# Designing a minibinder against a Pedobacter DUF3127 protein

The binder covers a surface made mostly of β-strands and their connecting loops on a DUF3127 domain-containing protein from Pedobacter. It is a four-helix minibinder of 64 residues whose second helix lies across the centre of this site.

Target sequence: MAKIELKGYILTVNQPETVGEKNTAKQTIIFKVPGYVDGFGDKKGQDEEWPLDILGDNVSKLNMTRDHQGKKAKCIVYVNGQKFTRKTDNTEGWIINAKLHEIQVFDDKPAQSSAPNNTGSTNSNW

Starting binder: DNEIEDFLAGMSDNEVLSFAYSVYTQLMDYSPAGERFFNRVETLLSNGKKREAEKYIADKVAEQ

In silico complex, binder last:
Amino acid sequence: MAKIELKGYILTVNQPETVGEKNTAKQTIIFKVPGYVDGFGDKKGQDEEWPLDILGDNVSKLNMTRDHQGKKAKCIVYVNGQKFTRKTDNTEGWIINAKLHEIQVFDDKPAQSSAPNNTGSTNSNW
Amino acid sequence: DNEIEDFLAGMSDNEVLSFAYSVYTQLMDYSPAGERFFNRVETLLSNGKKREAEKYIADKVAEQ
């Protein structure tokens, strides 16, 4: 299991919904991870948008609402990769499961900015 | 070999359910059969039958 730390901005906090006959809670957060600026001032890598799923009791635990949209945050995401073998033809397949484990929201940054300024050497102000 | 079952054995109920949701959406493509699969995992977990849920998930993944 990989543990990934994402630093960026909360773009969208979808309303919680239910899935399955037991009405399991599900919520998806769209999280923006900006590209970085290298030592020459050039932006490297594209901005990324990560769909982060929250399931079950974690929906109420993390308590994400639309008021969190636009805010700077740090996410802990657990990612599992797993191989399986198909019984029908013995071919292999792979599945990746990503889940939002923890989110720390910072209230200091205005919601109006859609991306941080990456033109300086101070990307570390996360 | 039970690679999926062993993989799931160390997980919490919520983590097992999260994996089952990924199977339903990615491997079974939101199909009606996938929906029945997910509902059964939910039921097994809610009844405290985590080991049975893990085996059921492993069997269903191998059938895809």
């Amino acid at each position: 299991m990989a543990k990934i730390e994402l630093k960026g901005y909360i773009l969208t906090v979808n309303q919680p919904e239910t899935v399955g006959e037991k009405n399991t809670a599900k919520q998806t957060i769209i999280f923006k991870v900006p590209g970085y600026v290298d030592g020459f001032g050039d932006k490297k890598g594209q901005d990324e948008e990560w769909p982060l799923d929250i399931l079950g009791d974690n929906v109420s635990k993390l308590n994400m609402t639309r008021d969190h949209q636009g805010k700077k945050a740090k996410c802990i995401v657990y990612v599992n990769g797993q191989k399986f073998t198909r019984k029908t033809d013995n071919t292999e397949g792979w599945i990746i499961n990503a889940k939002l484990h923890e989110i720390q929201v910072f209230d200091d940054k205005p919601a109006q900015s859609s991306a941080p300024n990456n033109t300086g050497s101070t990307n570390s102000n996360w | 070999d039970n690679e999926i079952e062993d993989f799931l054995a160390g997980m919490s109920d919520n983590e097992v359910l999260s994996f089952a949701y990924s199977v339903y959406t990615q491997l079974m493509d939101y199909s009606p059969a996938g929906e029945r699969f997910f509902n059964r995992v939910e039921t097994l977990l809610s009844n405290g039958k985590k080991r049975e849920a893990e085996k059921y998930i492993a069997d269903k993944v191998a059938e895809q």

All structures and binding effects described here are computed, not measured. Each round makes substitutions in the parent sequence, the best binder so far, and is compared with it.

## The central helix and its flanks

Round 1 makes N14F+V16I. Binder Asn14 hydrogen-bonds to target Asn58 and the Leu55 backbone, while binder Val16 has no steady contact. Predicted affinity falls, and no reliable complex emerges. Phenylalanine cannot make those side-chain bonds, a possible cause.

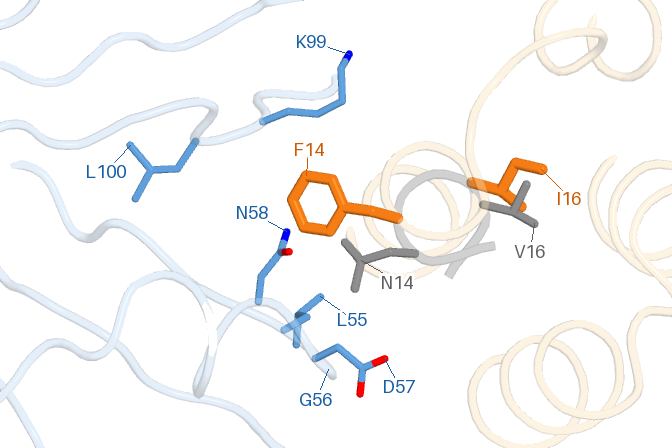
N14F+V16I near target Leu55 and Asn58, with old side chains gray, new ones orange and target residues blue. Dashes in these pictures mark polar contacts in a single prediction; a bond that most other predictions lack is treated as absent in the text.

In round 2, D13A+S18D+A62Y replaces an aspartate without steady contacts, a serine bonded to target Asn97 and an alanine against target Lys87. The combination is predicted to impair binding severely, leaving the pose uncertain. A charge at the closely engaged position 18 may be costly.

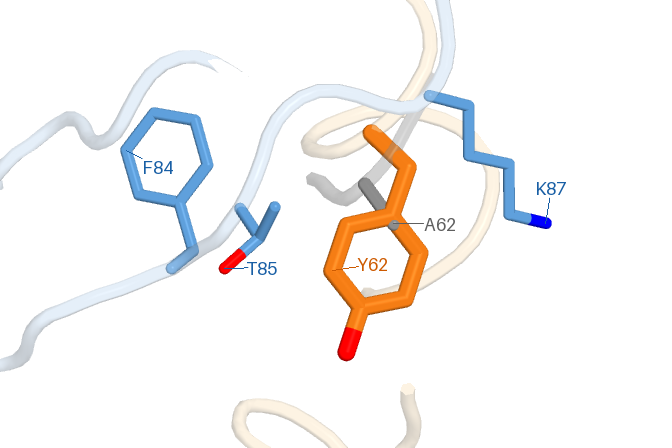
A62Y beside target Phe84, Thr85 and Lys87.

Round 3 introduces F7N+E15D, where the phenylalanine rests on target Asn80 and Gln82 and the glutamate on target Lys99. Predicted affinity rises, and this becomes the parent sequence. Binder Asn7 hydrogen-bonds to target Gln82, and binder Asp15 keeps the lysine contact. An amide plausibly suits this polar patch better than a ring, though either substitution could contribute.

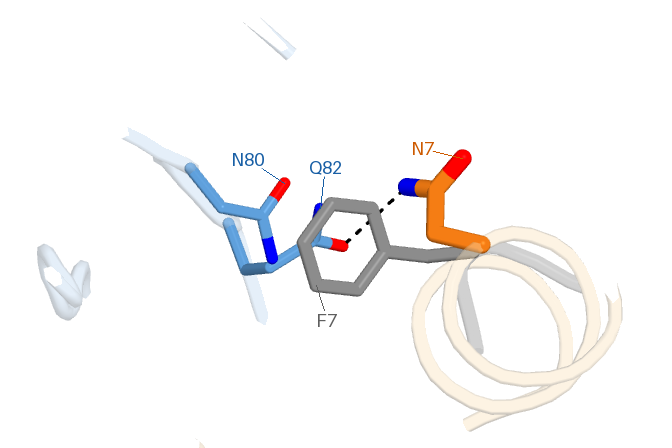
F7N beside target Asn80 and Gln82.

## The target's hairpin and the opposite loop

Round 4 tests D1Q+L27E. Binder Asp1 grazes target Lys83 and Thr85, and binder Leu27 lies against target Phe84 and Ile95. Predicted affinity is essentially unchanged, so the parent sequence stays. The new glutamine bonds to the target's Thr85 backbone, while the glutamate trades Ile95 for a salt bridge with target Arg86, perhaps an even exchange.

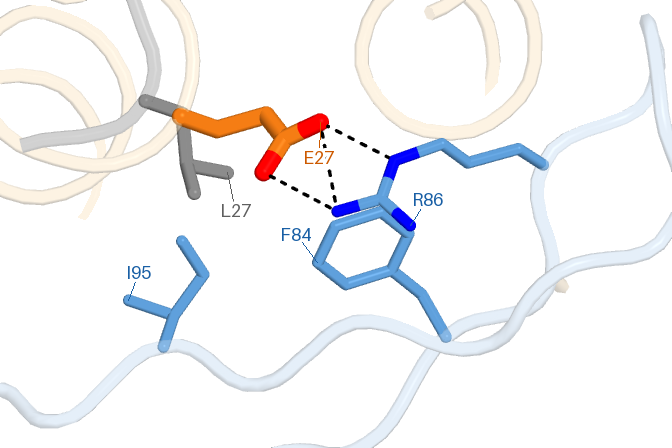
L27E among target Phe84, Arg86 and Ile95.

Round 5 combines L27E+F38W, replacing that leucine again along with the phenylalanine covering target Val19 and Gly20. Predicted affinity falls. The salt bridge recurs and tryptophan bonds to the target's Val19 backbone, but binder Ile4, Met11 and Leu17 lose contacts. The larger ring may shift the binder.

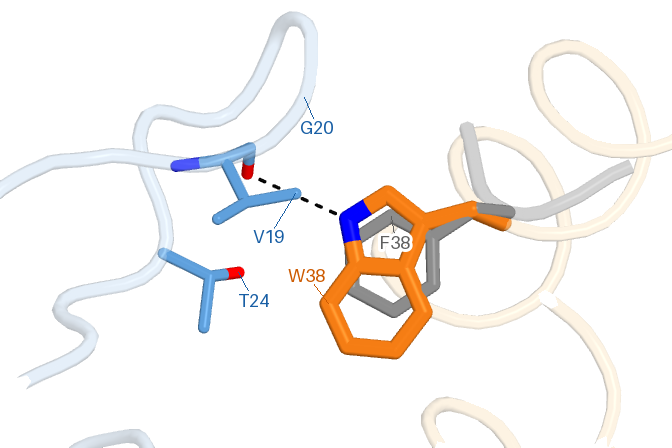
F38W near target Val19, Gly20 and Thr24.

Round 6 makes E42S+V61F. Binder Glu42 hydrogen-bonds to target Thr24 and the Glu21 and Lys22 backbone; binder Val61 touches target Phe84. A steep fall in predicted affinity follows, with no dependable pose. Serine is probably too short to maintain the network, and phenylalanine may crowd the hairpin.

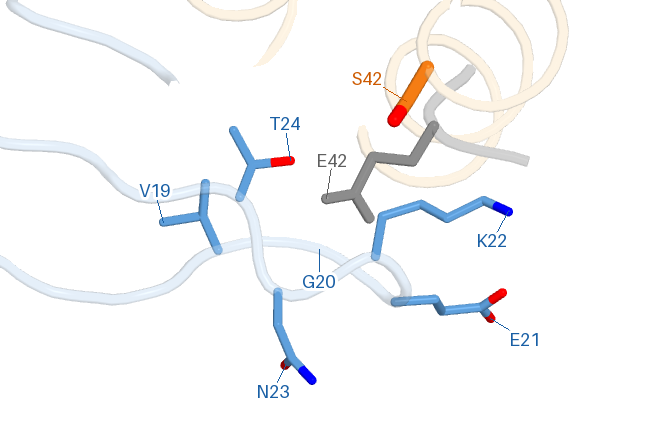
E42S beside the target segment from Val19 to Thr24.

## Across the strand face

In round 7, D15W+Y21I+S22T alters the aspartate against target Lys99, the tyrosine contacting target Val19, Lys26 and Leu55, and the serine bonded to target Asn97. Predicted affinity drops sharply, and the binder cannot be placed confidently. Losing tyrosine's reach and its hydrogen bond to Lys26 is one possible explanation.

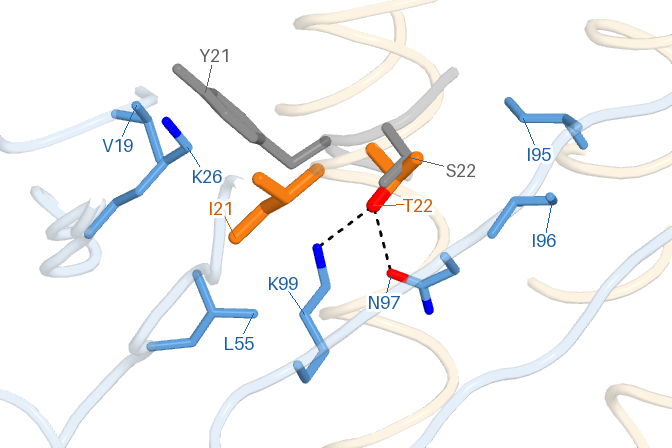
Y21I+S22T near target Val19, Lys26, Leu55 and Asn97.

Round 8 tries E3Y+M11N+S46Y. The methionine contacts target Met1 and Asn80, whereas the glutamate only brushes target Gln82 and Lys83, and the serine target Lys22. The set is predicted to impair binding. Binder Tyr46 settles against that Lys22 and binder Asp15 gains a salt bridge to target Lys99, but binder Asn11 scarcely reaches the target. Binder Ser18 also loses its bonds to target Asn97, which may outweigh the gains.

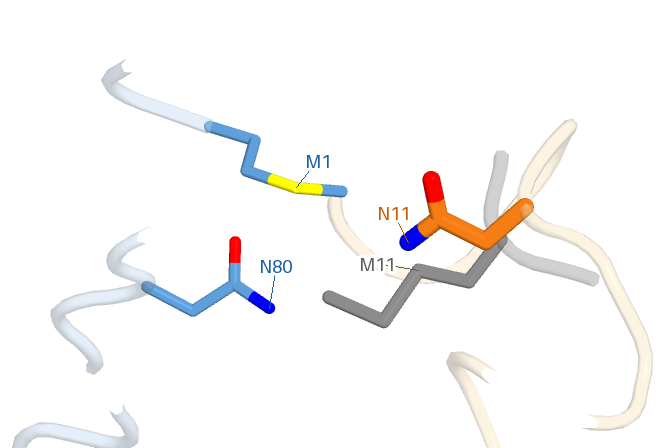
M11N near target Met1 and Asn80.

Round 9 pairs L27E+V61L. Both original residues touch target Phe84, and the leucine also touches target Ile95. Predicted affinity rises markedly, giving a new parent sequence. Binder Glu27 pairs with target Arg86, while binder Leu61 spans Phe84 and Ile95. Since L27E brought no gain in earlier combinations, the longer side chain at 61 probably matters, perhaps by restoring the hydrophobic cover that glutamate gives up.

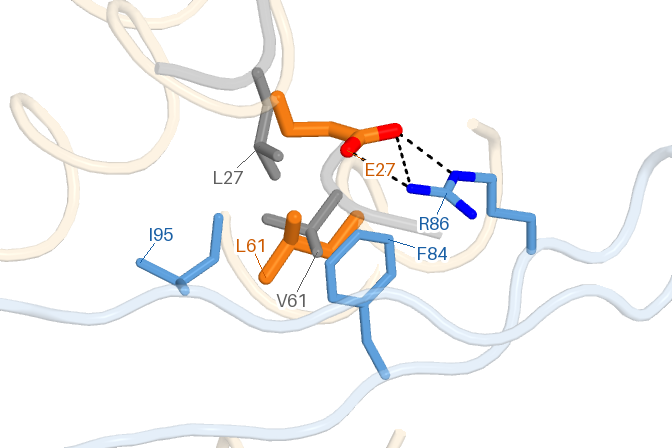
L27E+V61L around target Phe84, Arg86 and Ile95.

Round 10 applies D15E+Q26H+F38K. The aspartate meets target Lys99, the glutamine bonds to the target's Ile96 backbone, and the phenylalanine covers target Val19 and Gly20. These substitutions are predicted to impair binding greatly, and no convincing pose remains. Histidine may miss the backbone bond, and lysine may suit the nonpolar patch poorly.

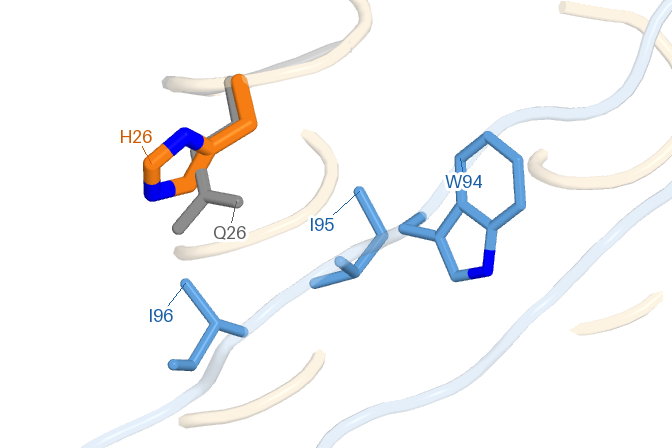
Q26H, overlaid on the parent sequence's pose, near target Trp94, Ile95 and Ile96.

## The edges of the interface

In round 11, N7D+F38Y replaces the asparagine bonded to target Gln82 and the same phenylalanine over target Val19 and Gly20. Predicted affinity falls steeply. Both new residues keep their predecessors' contacts, so the contacts do not explain the loss.

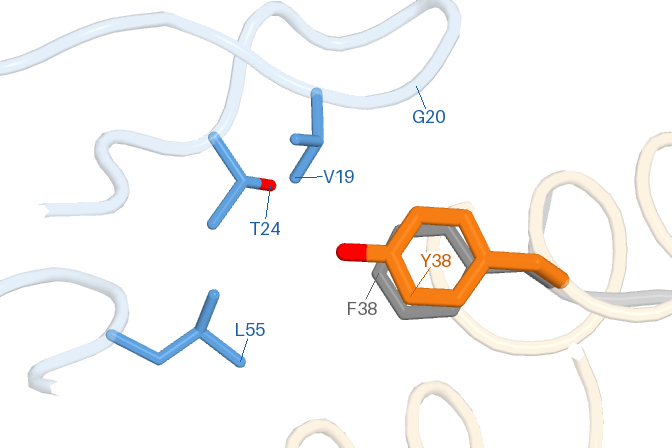
F38Y near target Val19, Gly20, Thr24 and Leu55.

Round 12 makes N7E+M11F+A62S, changing that asparagine, a methionine now only skimming target Met1, Asn80 and Gln82, and the alanine whose backbone bonds to target Lys87. Predicted affinity is much lower. Phenylalanine lies against target Met1 and Asn80, and serine preserves the backbone bond, but glutamate makes no hydrogen bond to target Gln82. Together with round 11, this hints that an acid suits position 7 poorly.

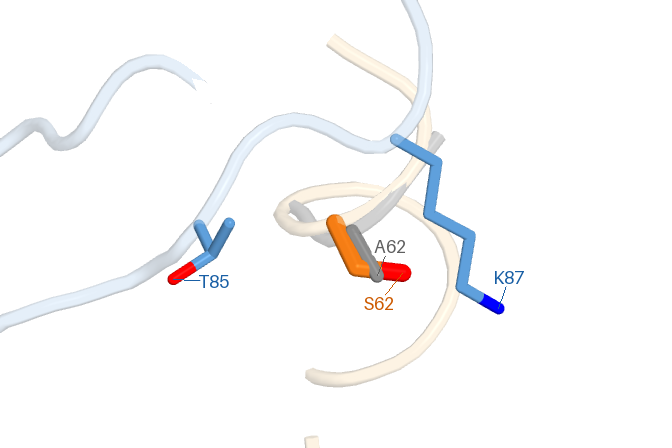
A62S beside target Thr85 and Lys87.

Round 13 brings M11Q+A62E+E63A to the same methionine and alanine, and to a glutamate that grazes target Thr88. The combination is predicted to improve binding and becomes the parent sequence. Binder Gln11 and Asn7 both hydrogen-bond to target Asn80, binder Glu62 adds a salt bridge with target Lys87, and binder Ala63 stays peripheral. The added polar pairings plausibly account for the gain, although none is tested alone.

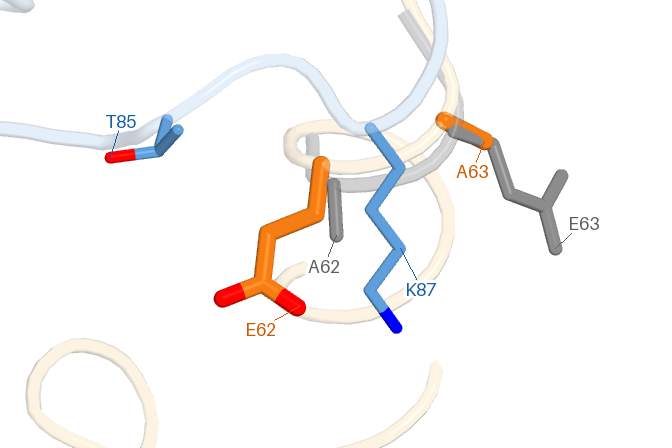
A62E+E63A near target Thr85 and Lys87.

## The central helix and the target's basic residues

Round 14 tests Y21R+S46Y. The tyrosine rests on target Val19 and bonds to target Lys26, while the serine lightly contacts target Lys22. Predicted affinity plunges, with no trustworthy pose. Arginine could repel Lys26 and, like isoleucine earlier, lacks tyrosine's ring and hydroxyl.

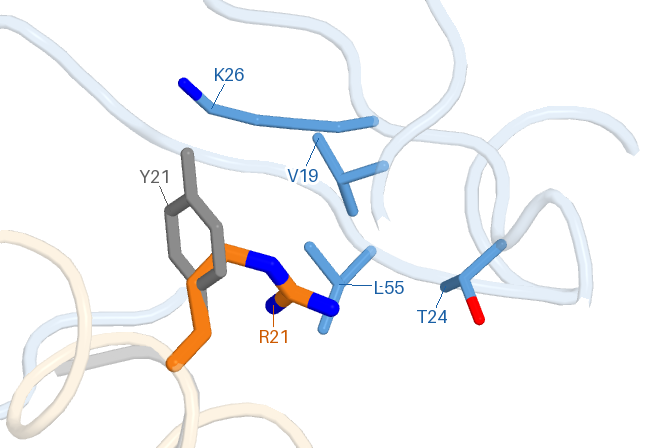
Y21R, overlaid on the parent sequence's pose, near target Val19, Thr24, Lys26 and Leu55.

In round 15, D15R+E27Q replaces the acids facing target Lys99 and Arg86, respectively. This is predicted to impair binding strongly. The arginine reaches target Met1 and Tyr78 as well as Lys99, but the Arg86 salt bridge and both hydrogen bonds to target Asn80 disappear. Poorer charge matching probably outweighs the extra packing.

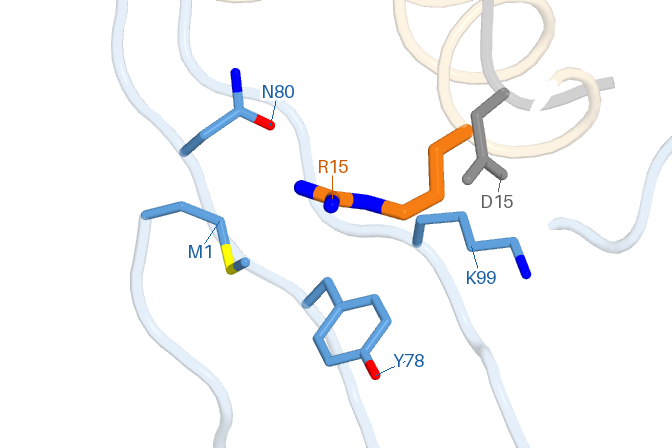
D15R among target Met1, Tyr78, Asn80 and Lys99.

Round 16 makes F19W+E27D+E62Q. The phenylalanine sits against target Gln82, Ile95 and Asn97, and the glutamates pair with target Arg86 and Lys87. Predicted affinity falls heavily, and the binder's placement is unresolved. Tryptophan may be too bulky and aspartate too short, while glutamine cannot form a salt bridge.

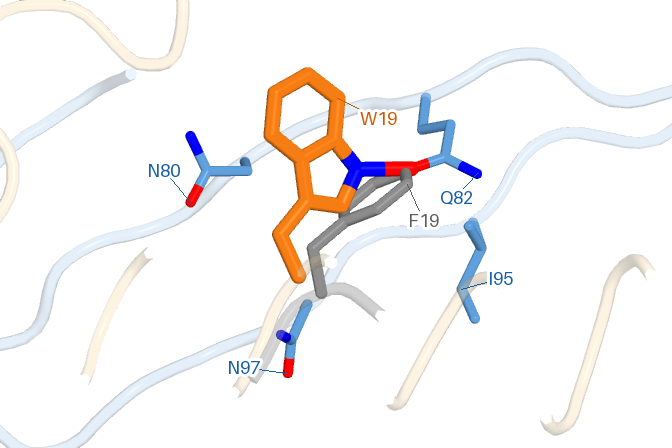
F19W near target Asn80, Gln82, Ile95 and Asn97.

Round 17 tries S18E+L61F, where the serine touches target Leu55 and bonds to Asn97, and the leucine spans target Phe84 and Ile95. The fall in predicted affinity is large, and no pose is secure. An acid at 18 and phenylalanine at 61 each featured in earlier losses, suggesting limited room at one or both sites.

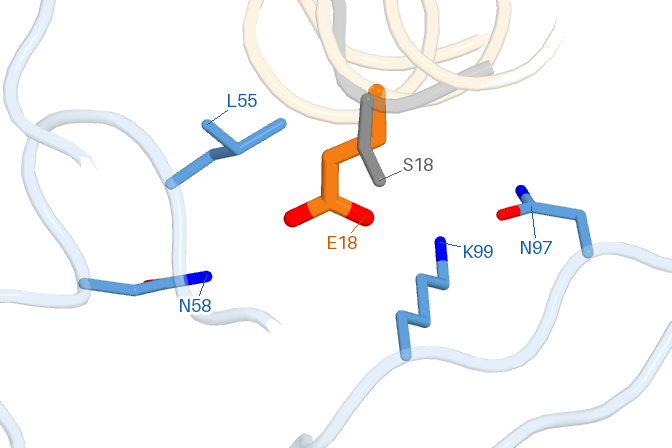
S18E among target Leu55, Asn58, Asn97 and Lys99.

Round 18 introduces D15Y+Q64E. The aspartate adjoins target Lys99, and the glutamine lies on target Arg86 with its backbone bonded to target Thr88. Predicted affinity drops substantially, without a credible complex. As with tryptophan and arginine, a large, non-acidic residue at 15 may fit poorly beside the lysine.

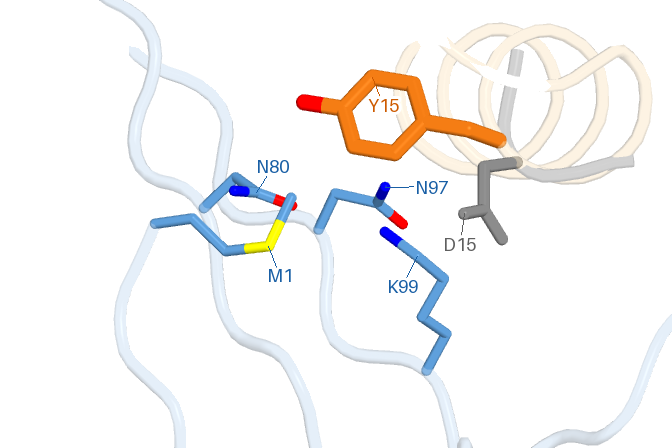
D15Y near target Met1, Asn80, Asn97 and Lys99.

## What the target asks of a binder

The best design comes from round 13 and carries F7N+M11Q+E15D+L27E+V61L+A62E+E63A. Its interface is confidently modelled, and its predicted affinity is far above that of the starting binder.

Final binder: DNEIEDNLAGQSDNDVLSFAYSVYTQEMDYSPAGERFFNRVETLLSNGKKREAEKYIADKLEAQ

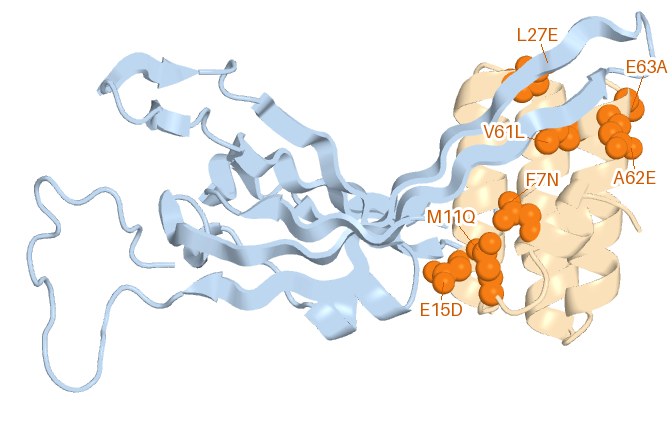
The final complex, with the target pale blue, the binder pale orange and side chains that differ from the start as orange spheres.

Because substitutions were tested in groups, preferences at single positions remain inferences. At the centre, the predictions favor small polar serines at binder positions 18 and 22 for target Asn97, flanked by Asn14 and Gln26 bonding to the target backbone. Binder Tyr21, Phe38, Asn39 and Glu42 hold the target segment from Val19 to Lys26, while binder Phe19 and Leu61 supply hydrophobic cover for target Ile95, the leucine also reaching Phe84.

Around this core, the predictions favor neutral amides at binder positions 7 and 11 for target Asn80 and Gln82, and acids at 15, 27 and 62 facing target Lys99, Arg86 and Lys87, respectively. They disfavor acids at 7 and 18, large non-acidic residues at 15, phenylalanine at 61, and replacement of binder Tyr21 or Phe38.